Client: The target is ribosomal RNA large subunit methyltransferase H from Alphaproteobacteria; the sequence shown may be one domain of it.
Target sequence: MRLVVAAIGRAKNAPEAALVDDYAARIRAAGRAVGFSDFAIIESEAPKGLDGPARRTRESALLAAAIPDRARRIVLDERGKPLASADFAALLGRWRDQGAPAAAFLIGGADGHDPSLREKADLVLSFGPATWPHMLVRAMLCEQIYRAMTILSGHPYHRG
Starting binder sequence: MLSAEEYFEQAYRVAAAPSVKALLLDLVEDYEKVMADPQMEKNYRTLFRLMLSALPEDARRRAQ

Modelled complex:
């Protein structure tokens, strides 16, 4: 199963970007052994001069264009469901075992997502009610994906 | 500069929402095994510092 993070905004020289880069490398190294063939981050930005609703609509279209065919869709939103790391890992493992070709994680810009993206999501995921900066959400997501790889890699051998 | 553990403790104390506290506890599961890698200790130190700074009630109150 392929893993794709589609996010609004380009990473720059920031602590969050360094975290994302390190976790992305760890996901790629660990994921193959547990059935995750690829991990990619796709960044997009709406054109300058768009505002409010028009910018949000264009951002949602850019995110949608990055979704692989027949991918499971996870929208990151504070109004979503919080999952324990073990449950998140189990979900990714279940989708892999069901033959899903990809899972795509969608991280919107400052104005959030168009409602149509949330309505089409297989999961709306929350890291709690805190208002996290969107670059920090990207780093937290990459850590949780890496943690899921380590949980899944321990499963065949650990006592139990 | 604080350690990853010290930043975690402050973020955990400041977080009000049970789901944020639960996330923080998940992040430190198997912490000692992970901290054998100096890069991972640095990663968690940075992550917890940024989470602490983003928490709304005590965003202005940093650990000393």
């Amino acid at each position: 199963m392929r893993l794709v993070v589609a996010a609004i905004g380009r990473a720059k020289n920031a602590p969050e970007a360094a975290l994302v880069d390190d976790y992305a490398a760890r996901i790629r190294a660990a994921g193959r052994a547990v059935g995750f063939s690829d991990f990619a981050i796709i960044e997009s930005e709406a054109p300058k001069g768009l505002d409010g609703p028009a910018r949000r609509t264009r951002e949602s279209a850019l995110l949608a264009a990055a979704i692989p065919d027949r991918a499971r869709r996870i929208v990151l939103d504070e109004r979503g469901k919080p999952l324990a790391s073990a449950d998140f890992a189990a979900l990714l493992g279940r989708w892999r075992d069901q033959g899903a070709p990809a899972a795509a994680f969608l991280i919107g810009g400052a104005d959030g997502h168009d409602p149509s993206l949330r309505e089409k999501a297989d999961l709306v995921l929350s890291f709690g009610p805190a208002t996290w900066p969107h670059m920090l959400v990207r780093a937290m997501l990459c850590e949780q994906i890496y943690r899921a790889m380590t949980i899944l890699s321990g499963h065949p051998y650990h006592r139990g | 500069m604080l350690s990853a553990e010290e930043y975690f403790e402050q973020a955990y104390r400041v977080a009000a929402a049970p789901s944020v506290k639960a996330l923080l506890l998940d992040l430190v599961e198997d912490y000692e095994k992970v901290m054998a890698d100096p890069q991972m200790e640095k990663n968690y130190r940075t992550l917890f510092r940024l989470m602490l700074s983003a928490l709304p009630e005590d965003a202005r109150r940093r650990a000393q």
All structures and binding effects discussed here are computed, not measured.

Client: Take L27F first. Binder L27, on helix 2, packs on the target's E143, and its backbone hydrogen-bonds to the target's R147. True or false: compared with the baseline, the starting design, this replacement changes predicted binding very little.

Consultant: True; no real change is predicted, and the baseline stays as it is. F27 keeps both contacts and adds the target's M140 and Q144. The larger aromatic ring finds more to touch, but that extra surface apparently adds little.

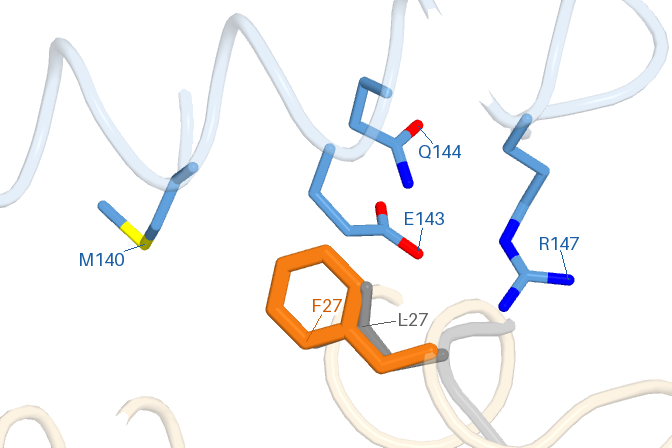
L27F close-up, with the old side chain in gray, the new one in orange and target residues M140, E143, Q144 and R147 in blue. Here and below, any dashes link polar atoms that lie close in one sampled model; the text follows the consensus of the predictions, so the two can differ.

Client: Next, L27I together with D37E. L27 has the contacts just described, and binder D37, in a loop, forms a salt bridge with the target's R26. What is the expected affinity change?

Consultant: An increase, by prediction, so this pair becomes the baseline. I27 keeps L27's contacts, and E37 keeps the salt bridge. Around them, binder L23 reaches the target's Q144, Q39 reaches D22 and M51 reaches M140. Both replacements conserve chemistry: greasy stays greasy, acidic stays acidic opposite a basic arginine. Since they came together, neither can be given the credit.

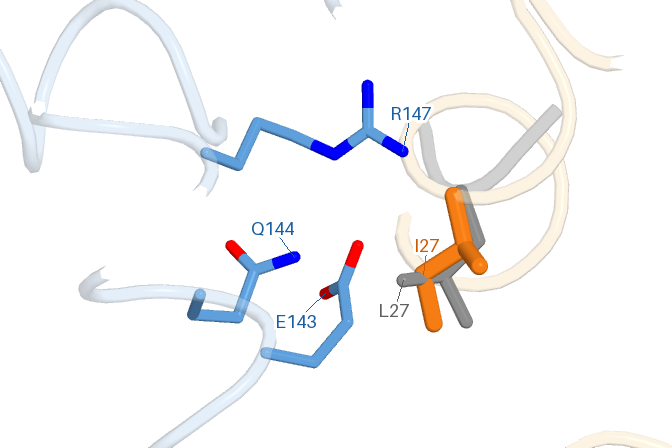
L27I close-up, with target residues E143, Q144 and R147.

Client: From that baseline, I27M with M40L. I27 packs on the target's E143 and makes the backbone bond to R147. Binder M40, on helix 3, packs on the target's Y23, R26 and Y157. Good or bad for predicted binding?

Consultant: Neither good nor bad; the prediction is level, and the baseline is kept. M27 holds both of I27's contacts, while L40 keeps only R26. Binder Y44 picks up a hydrogen bond to the target's E143, which may offset what position 40 gives up.

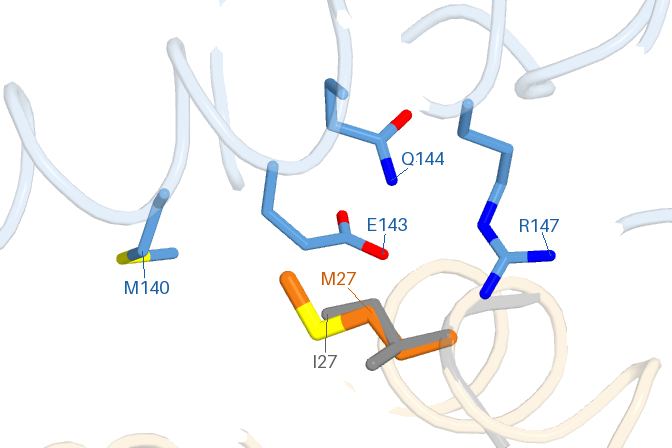
I27M close-up, with target residues M140, E143, Q144 and R147.

Client: Now R49Y. Binder R49, on helix 3, sits at the edge of the interface and only grazes the target's P15. Should I prioritize this replacement when choosing which binders to make?

Consultant: No, deprioritize it; predicted binding falls, and the baseline doesn't move. Y49 has no lasting contact with the target. So slight a lost contact hardly explains the drop. The replacement also removes a positive charge, which may matter, but no contact shows how.

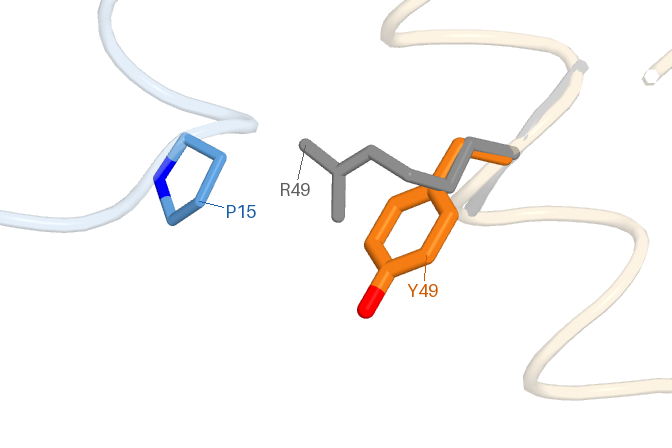
R49Y close-up, with target residue P15.

Client: L47I, then. Binder L47 is on helix 3, packing on the target's L19 and E143. What's the verdict?

Consultant: Detrimental, according to the prediction, so L47 stays. I47 still packs on L19 and E143 and even adds M140, so the contact list doesn't explain the loss. The two side chains are equally greasy but branch differently, so shape may be the issue.

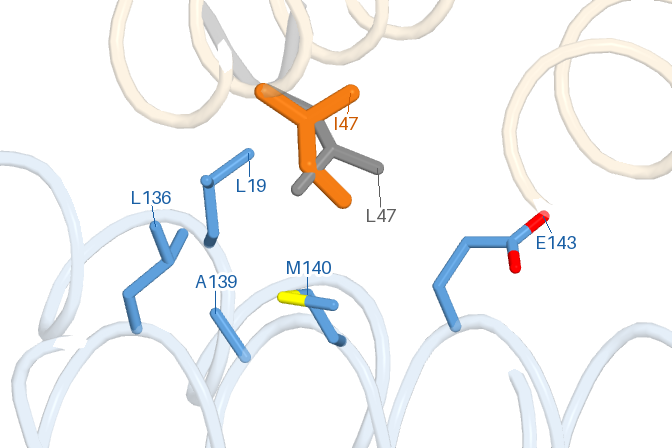
L47I close-up, with target residues L19, L136, A139, M140 and E143.

Client: D30E is a small step: one acid for another, slightly longer. Binder D30, on helix 2, forms a salt bridge with the target's R147, packs on Y157 and hydrogen-bonds to the backbone of H158. Does the replacement leave predicted binding unchanged?

Consultant: No, predicted binding goes up, and D30E joins the baseline. E30 packs on the target's Y146 and R147 and hydrogen-bonds to T150. Binder Y44 now packs on Y23 and E143 and hydrogen-bonds to E143, though the backbone bonds from D26 and I27 to R147 disappear. The likely benefit is reach: the longer acid gets to T150 while staying beside basic R147.

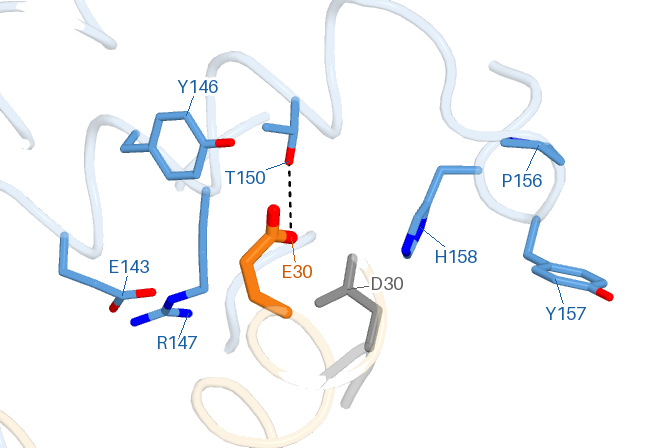
D30E close-up, with target residues E143, Y146, R147, T150, P156, Y157 and H158.

Client: On this baseline, M40L with K42R. M40 now packs on the target's R26 and Y146; binder K42, also on helix 3, has no steady contact. True or false: predicted binding changes very little.

Consultant: False; predicted binding deteriorates badly, and the baseline stands. L40 keeps R26 but loses Y146, and E30 lets go of Y146 as well. R42 touches nothing steadily, just like K42. Leucine is shorter than methionine and may fill this spot less well, but the pair alone can't show which replacement is responsible.

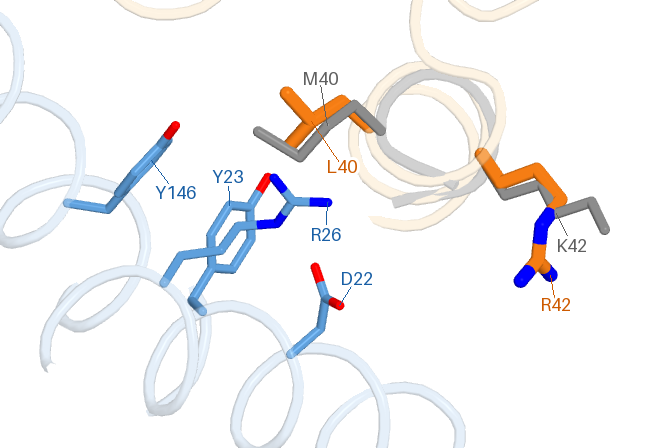
M40L close-up from the design pairing it with K42R, with target residues D22, Y23, R26 and Y146.

Client: Then M40L by itself, with M40 packing on the target's R26 and Y146 as before. What is the expected affinity change?

Consultant: A large decrease is predicted, so M40 remains. M40L is therefore enough to cause a steep drop without K42R. L40 again packs only on R26. E30 loses Y146 and its hydrogen bond to T150, and I27 loses E143. Leucine's shorter side chain seems a poor stand-in here, with effects reaching beyond position 40.

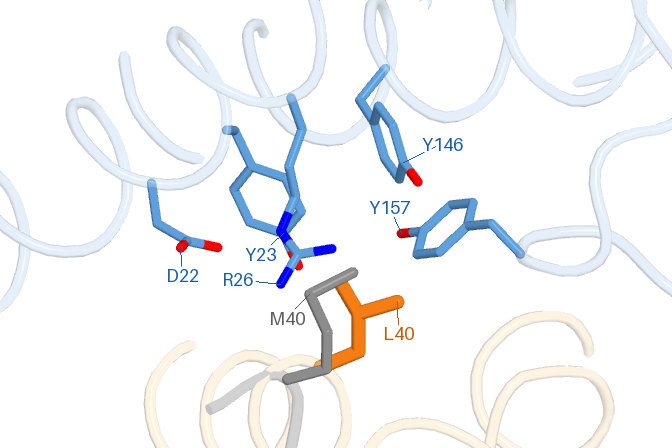
M40L close-up, with target residues D22, Y23, R26, Y146 and Y157.

Client: And I27M by itself? In this baseline, I27 packs on the target's E143. Good or bad for predicted binding?

Consultant: Neither; the prediction is about even, and I27 is retained. M27 makes only light contact with the target's E143 and R147. Elsewhere, binder N43 gains Y23 and L47 gains A139, while L50 loses P15. Both side chains are greasy and of moderate size, which may be all this position asks for.

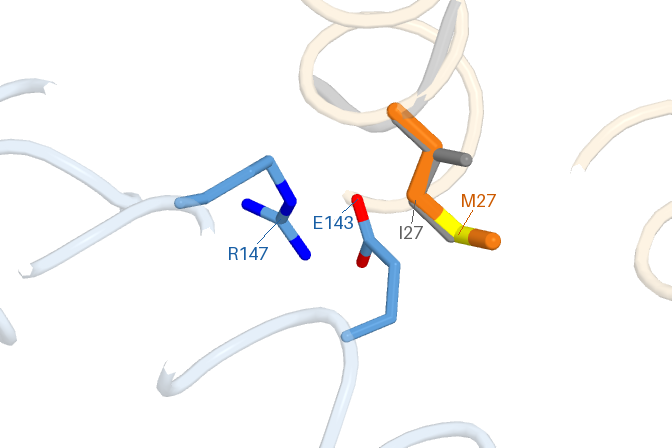
I27M close-up, with target residues E143 and R147.

Client: Back to position 49 with R49F. R49 still does no more than graze the target's P15. Should I prioritize it?

Consultant: No, deprioritize it; predicted binding falls steeply, and R49 is kept. F49 settles against nothing on the target. Binder V20 also loses G128, E30 loses Y146 and Y44 loses Y23. As with R49Y, a positive charge gives way to an aromatic ring, a plausible but unproven cause.

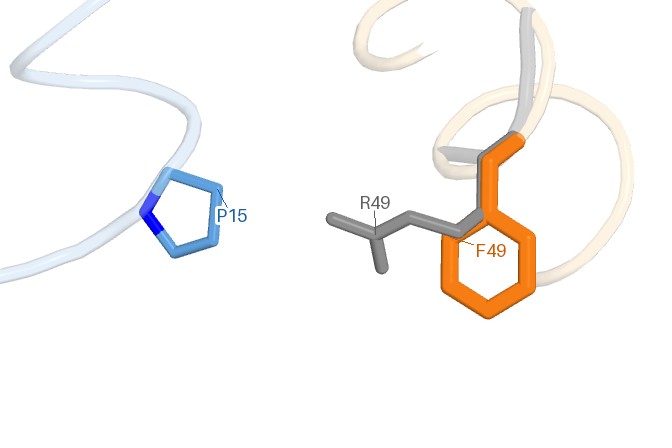
R49F close-up, with target residue P15.

Client: Consider F8Y plus M40L. Binder F8, on helix 1, has no steady target contact; M40 packs on the target's R26 and Y146. What's the verdict?

Consultant: Strongly detrimental in the prediction, leaving the baseline alone. Y8 still makes no steady contact. This time L40 keeps both R26 and Y146, so losing Y146 can't be the whole story of M40L. Binder D26 loses its hydrogen bonds to S85, and I27 loses E143. M40L alone is already predicted to be very costly; F8Y's share is unknown.

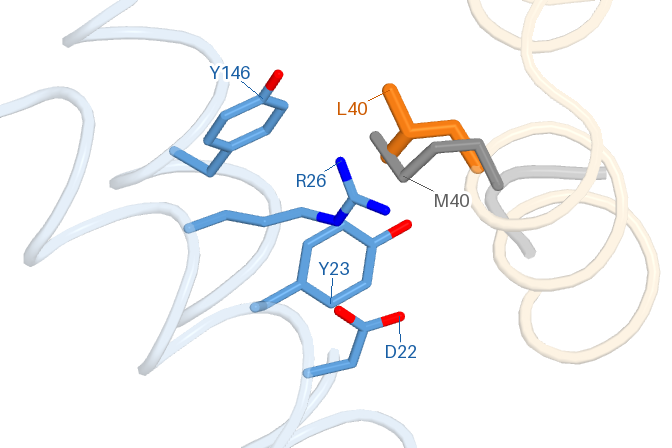
M40L close-up from the design pairing it with F8Y, with target residues D22, Y23, R26 and Y146.

Client: What about a polar ring, M40H, replacing the methionine that packs on the target's R26 and Y146? Does it leave predicted binding unchanged?

Consultant: No, it goes down, and by a lot; M40 stays. H40 packs on R26 and hydrogen-bonds to it, but contact with Y146 is gone. E30 also loses its bond to T150, and Y44 loses Y23. A polar ring probably suits this spot less than a flexible, greasy chain, even with a new hydrogen bond.

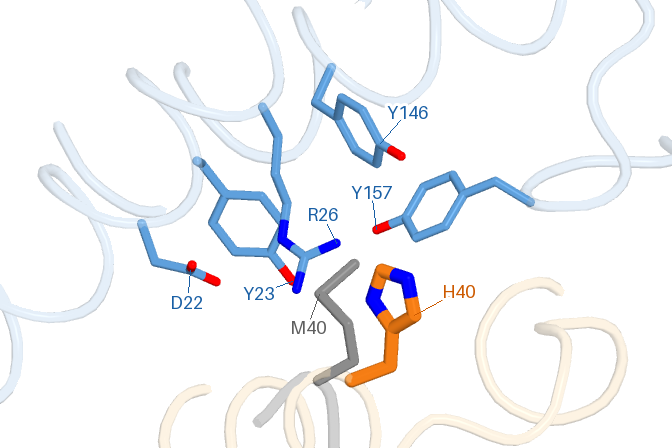
M40H close-up, with target residues D22, Y23, R26, Y146 and Y157.

Client: Y12H with M40L, then. Binder Y12, on helix 1, has no steady target contact, and M40 has its usual two, R26 and Y146. True or false: predicted binding changes very little.

Consultant: False; it deteriorates sharply in the prediction, and neither replacement is adopted. H12 touches nothing steadily. L40 packs on Y23, R26 and Y146, more partners than M40 had, so its own contacts don't explain the loss. D26 again gives up S85, and I27 gives up E143. Y12H's part can't be separated.

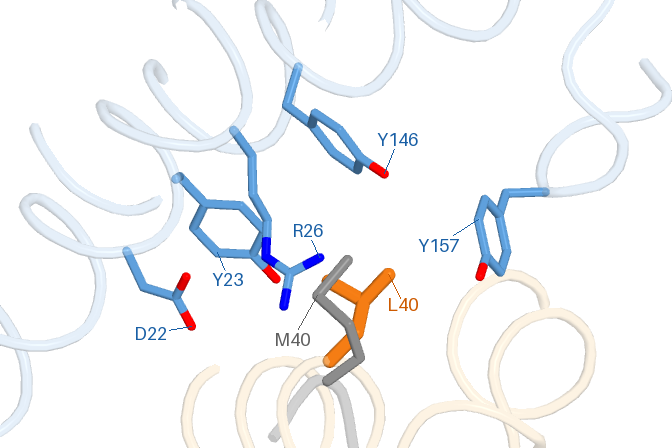
M40L close-up from the design pairing it with Y12H, with target residues D22, Y23, R26, Y146 and Y157.

Client: Try something bigger at position 47: L47Y. L47 packs on the target's L19 and E143. What is the expected affinity change?

Consultant: A large decrease, as predicted, so L47 holds its place. Y47 packs on L19, Y23, L136 and A139 and hydrogen-bonds to A139's backbone, but the whole binder shifts. D26 loses its bond to S85's backbone, and E30 loses R147 and T150. Tyrosine is probably too bulky here, gaining contacts locally at the expense of others.

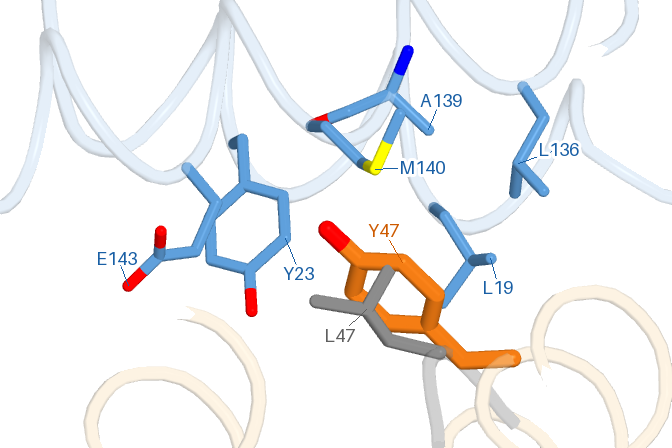
L47Y close-up, with target residues L19, Y23, L136, A139, M140 and E143.

Client: And a smaller residue at 40: M40T, again replacing the side chain that packs on the target's R26 and Y146. Good or bad for predicted binding?

Consultant: Bad, and heavily so by prediction; the baseline keeps M40. T40 hydrogen-bonds to R26 but no longer packs on either residue, and the binder shifts. E30 loses Y146 and T150. Threonine is short and partly polar, so it probably leaves space that methionine filled.

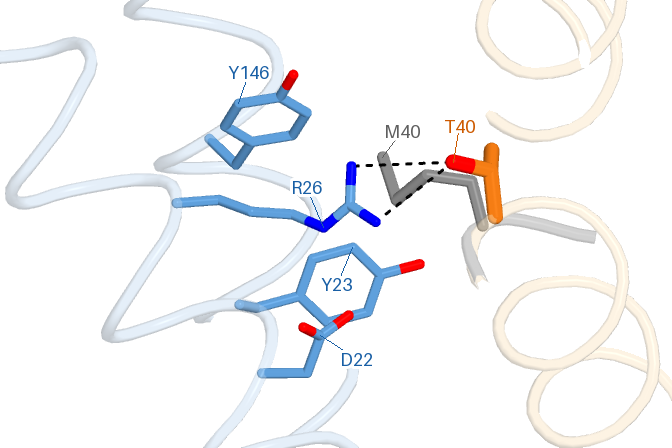
M40T close-up, with target residues D22, Y23, R26 and Y146.

Client: Now I27M and M40L together on the current baseline. I27 packs on the target's E143, and M40 on R26 and Y146. Should I prioritize the pair?

Consultant: No particular reason; predicted binding is about the same, and the baseline is unchanged. M27 touches E143 and R147 lightly, and L40 packs on R26 alone. E30 loses Y146 and T150, but D26 gains a salt bridge and a backbone hydrogen bond to R147. M40L without I27M is predicted to do far worse, so M27 seems to make L40 tolerable. Perhaps the longer side chain at 27 compensates, but the contacts don't settle it.

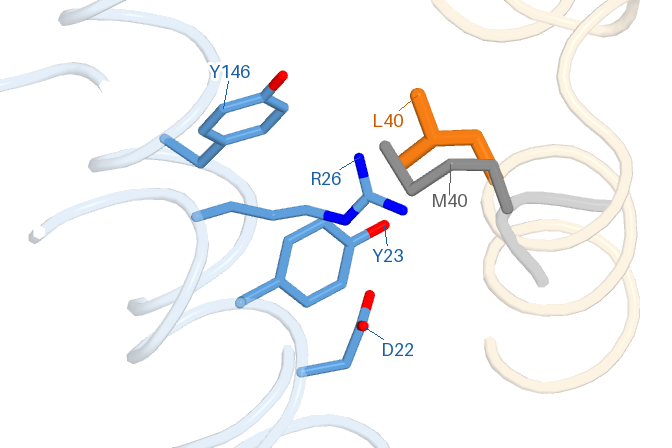
M40L close-up from the design pairing it with I27M, with target residues D22, Y23, R26 and Y146.

Client: D26S with K33E. Binder D26, on helix 2, hydrogen-bonds to the target's S85 through both that residue's side chain and its backbone. K33, further along the helix, has no steady contact. Verdict?

Consultant: Severely detrimental, the prediction says, so both original residues stay. S26 hydrogen-bonds to S85 and Q144, and E33 packs on P156 and forms a salt bridge with R159. But E30 leaves Y146, R147 and T150 and packs on R159 instead. The new charge pair may come at the cost of E30's better placement; the two replacements' effects can't be separated.

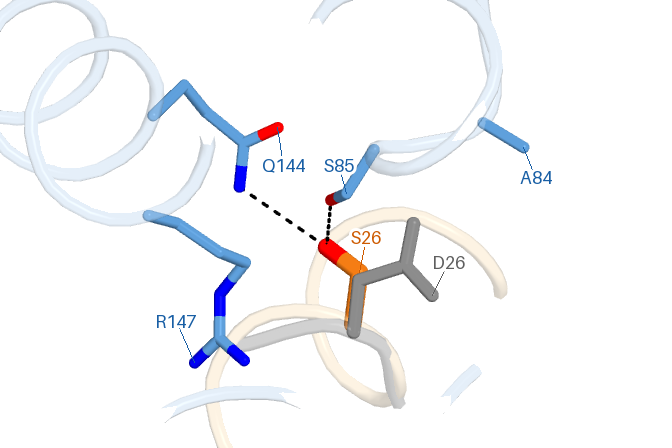
D26S close-up, with target residues A84, S85, Q144 and R147.

Client: K33V with L50E. K33 touches nothing steadily, while binder L50, on helix 3, packs on the target's P15, E16 and L136. Does this leave predicted binding unchanged?

Consultant: No, it goes down, very far, and the baseline remains. The model can't place this variant reliably, so no new contacts can be described. L50E puts a negative charge where a greasy side chain sat beside acidic E16, a likely source of trouble, though K33V may contribute.

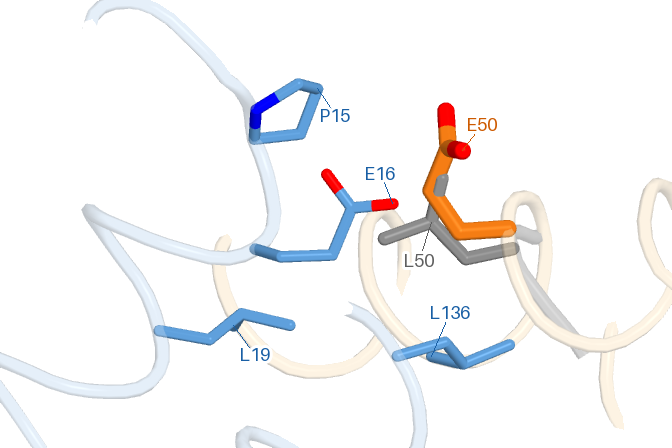
L50E close-up, with the variant laid onto the baseline's pose and target residues P15, E16, L19 and L136.

Client: Which design comes out best overall?

Consultant: The one carrying L27I, D37E and D30E, predicted to bind far better than the starting design.
Final binder sequence: MLSAEEYFEQAYRVAAAPSVKALLLDIVEEYEKVMAEPQMEKNYRTLFRLMLSALPEDARRRAQ

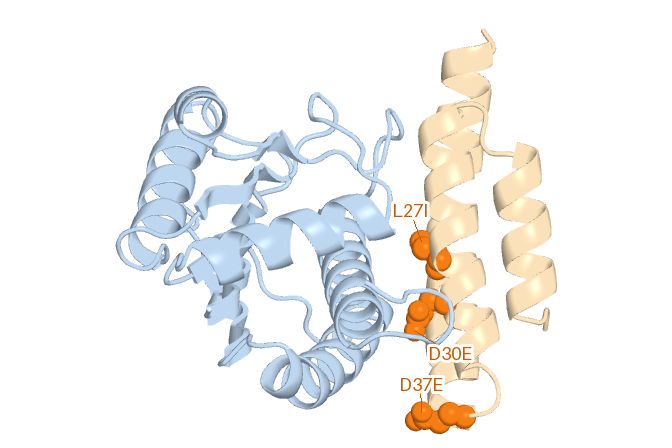
The whole final complex, target in pale blue and binder in pale orange, with the side chains that differ from the start as orange spheres.

Client: So what does this target want from a binder?

Consultant: The predictions favor a greasy core with well-placed acids around it. On helix 3, L47 and L50 pack around the target's L19, P15 and L136, while M51, A54 and L55 cover W132. On helix 2, V20 and L23 meet G128, W132 and F127. Keep leucine at 47: isoleucine is predicted to be worse and tyrosine far worse. Avoid acid at 50, with the caution that L50E was tried only alongside K33V.

Position 40 favors methionine. Histidine and threonine are predicted to be far worse, as is leucine unless methionine sits at 27. Position 27 itself is forgiving: leucine and phenylalanine come out about level, as do isoleucine and methionine.

For the charges, put glutamate at 30, near R147 and T150; it is predicted to beat aspartate there. Keep an acid at 37 facing R26, though glutamate's advantage over aspartate was never isolated. Keep D26 for S85, since its serine variant fared badly, albeit alongside K33E. N43 and Y44 add hydrogen bonds to D22 and E143. Leave R49 alone: both aromatic replacements are predicted to hurt, for reasons the contacts don't make clear.

Above all, don't judge a replacement by its own new contacts. Several gain a hydrogen bond or more packing and are still predicted to bind much worse, often as E30 or D26 loses its partners.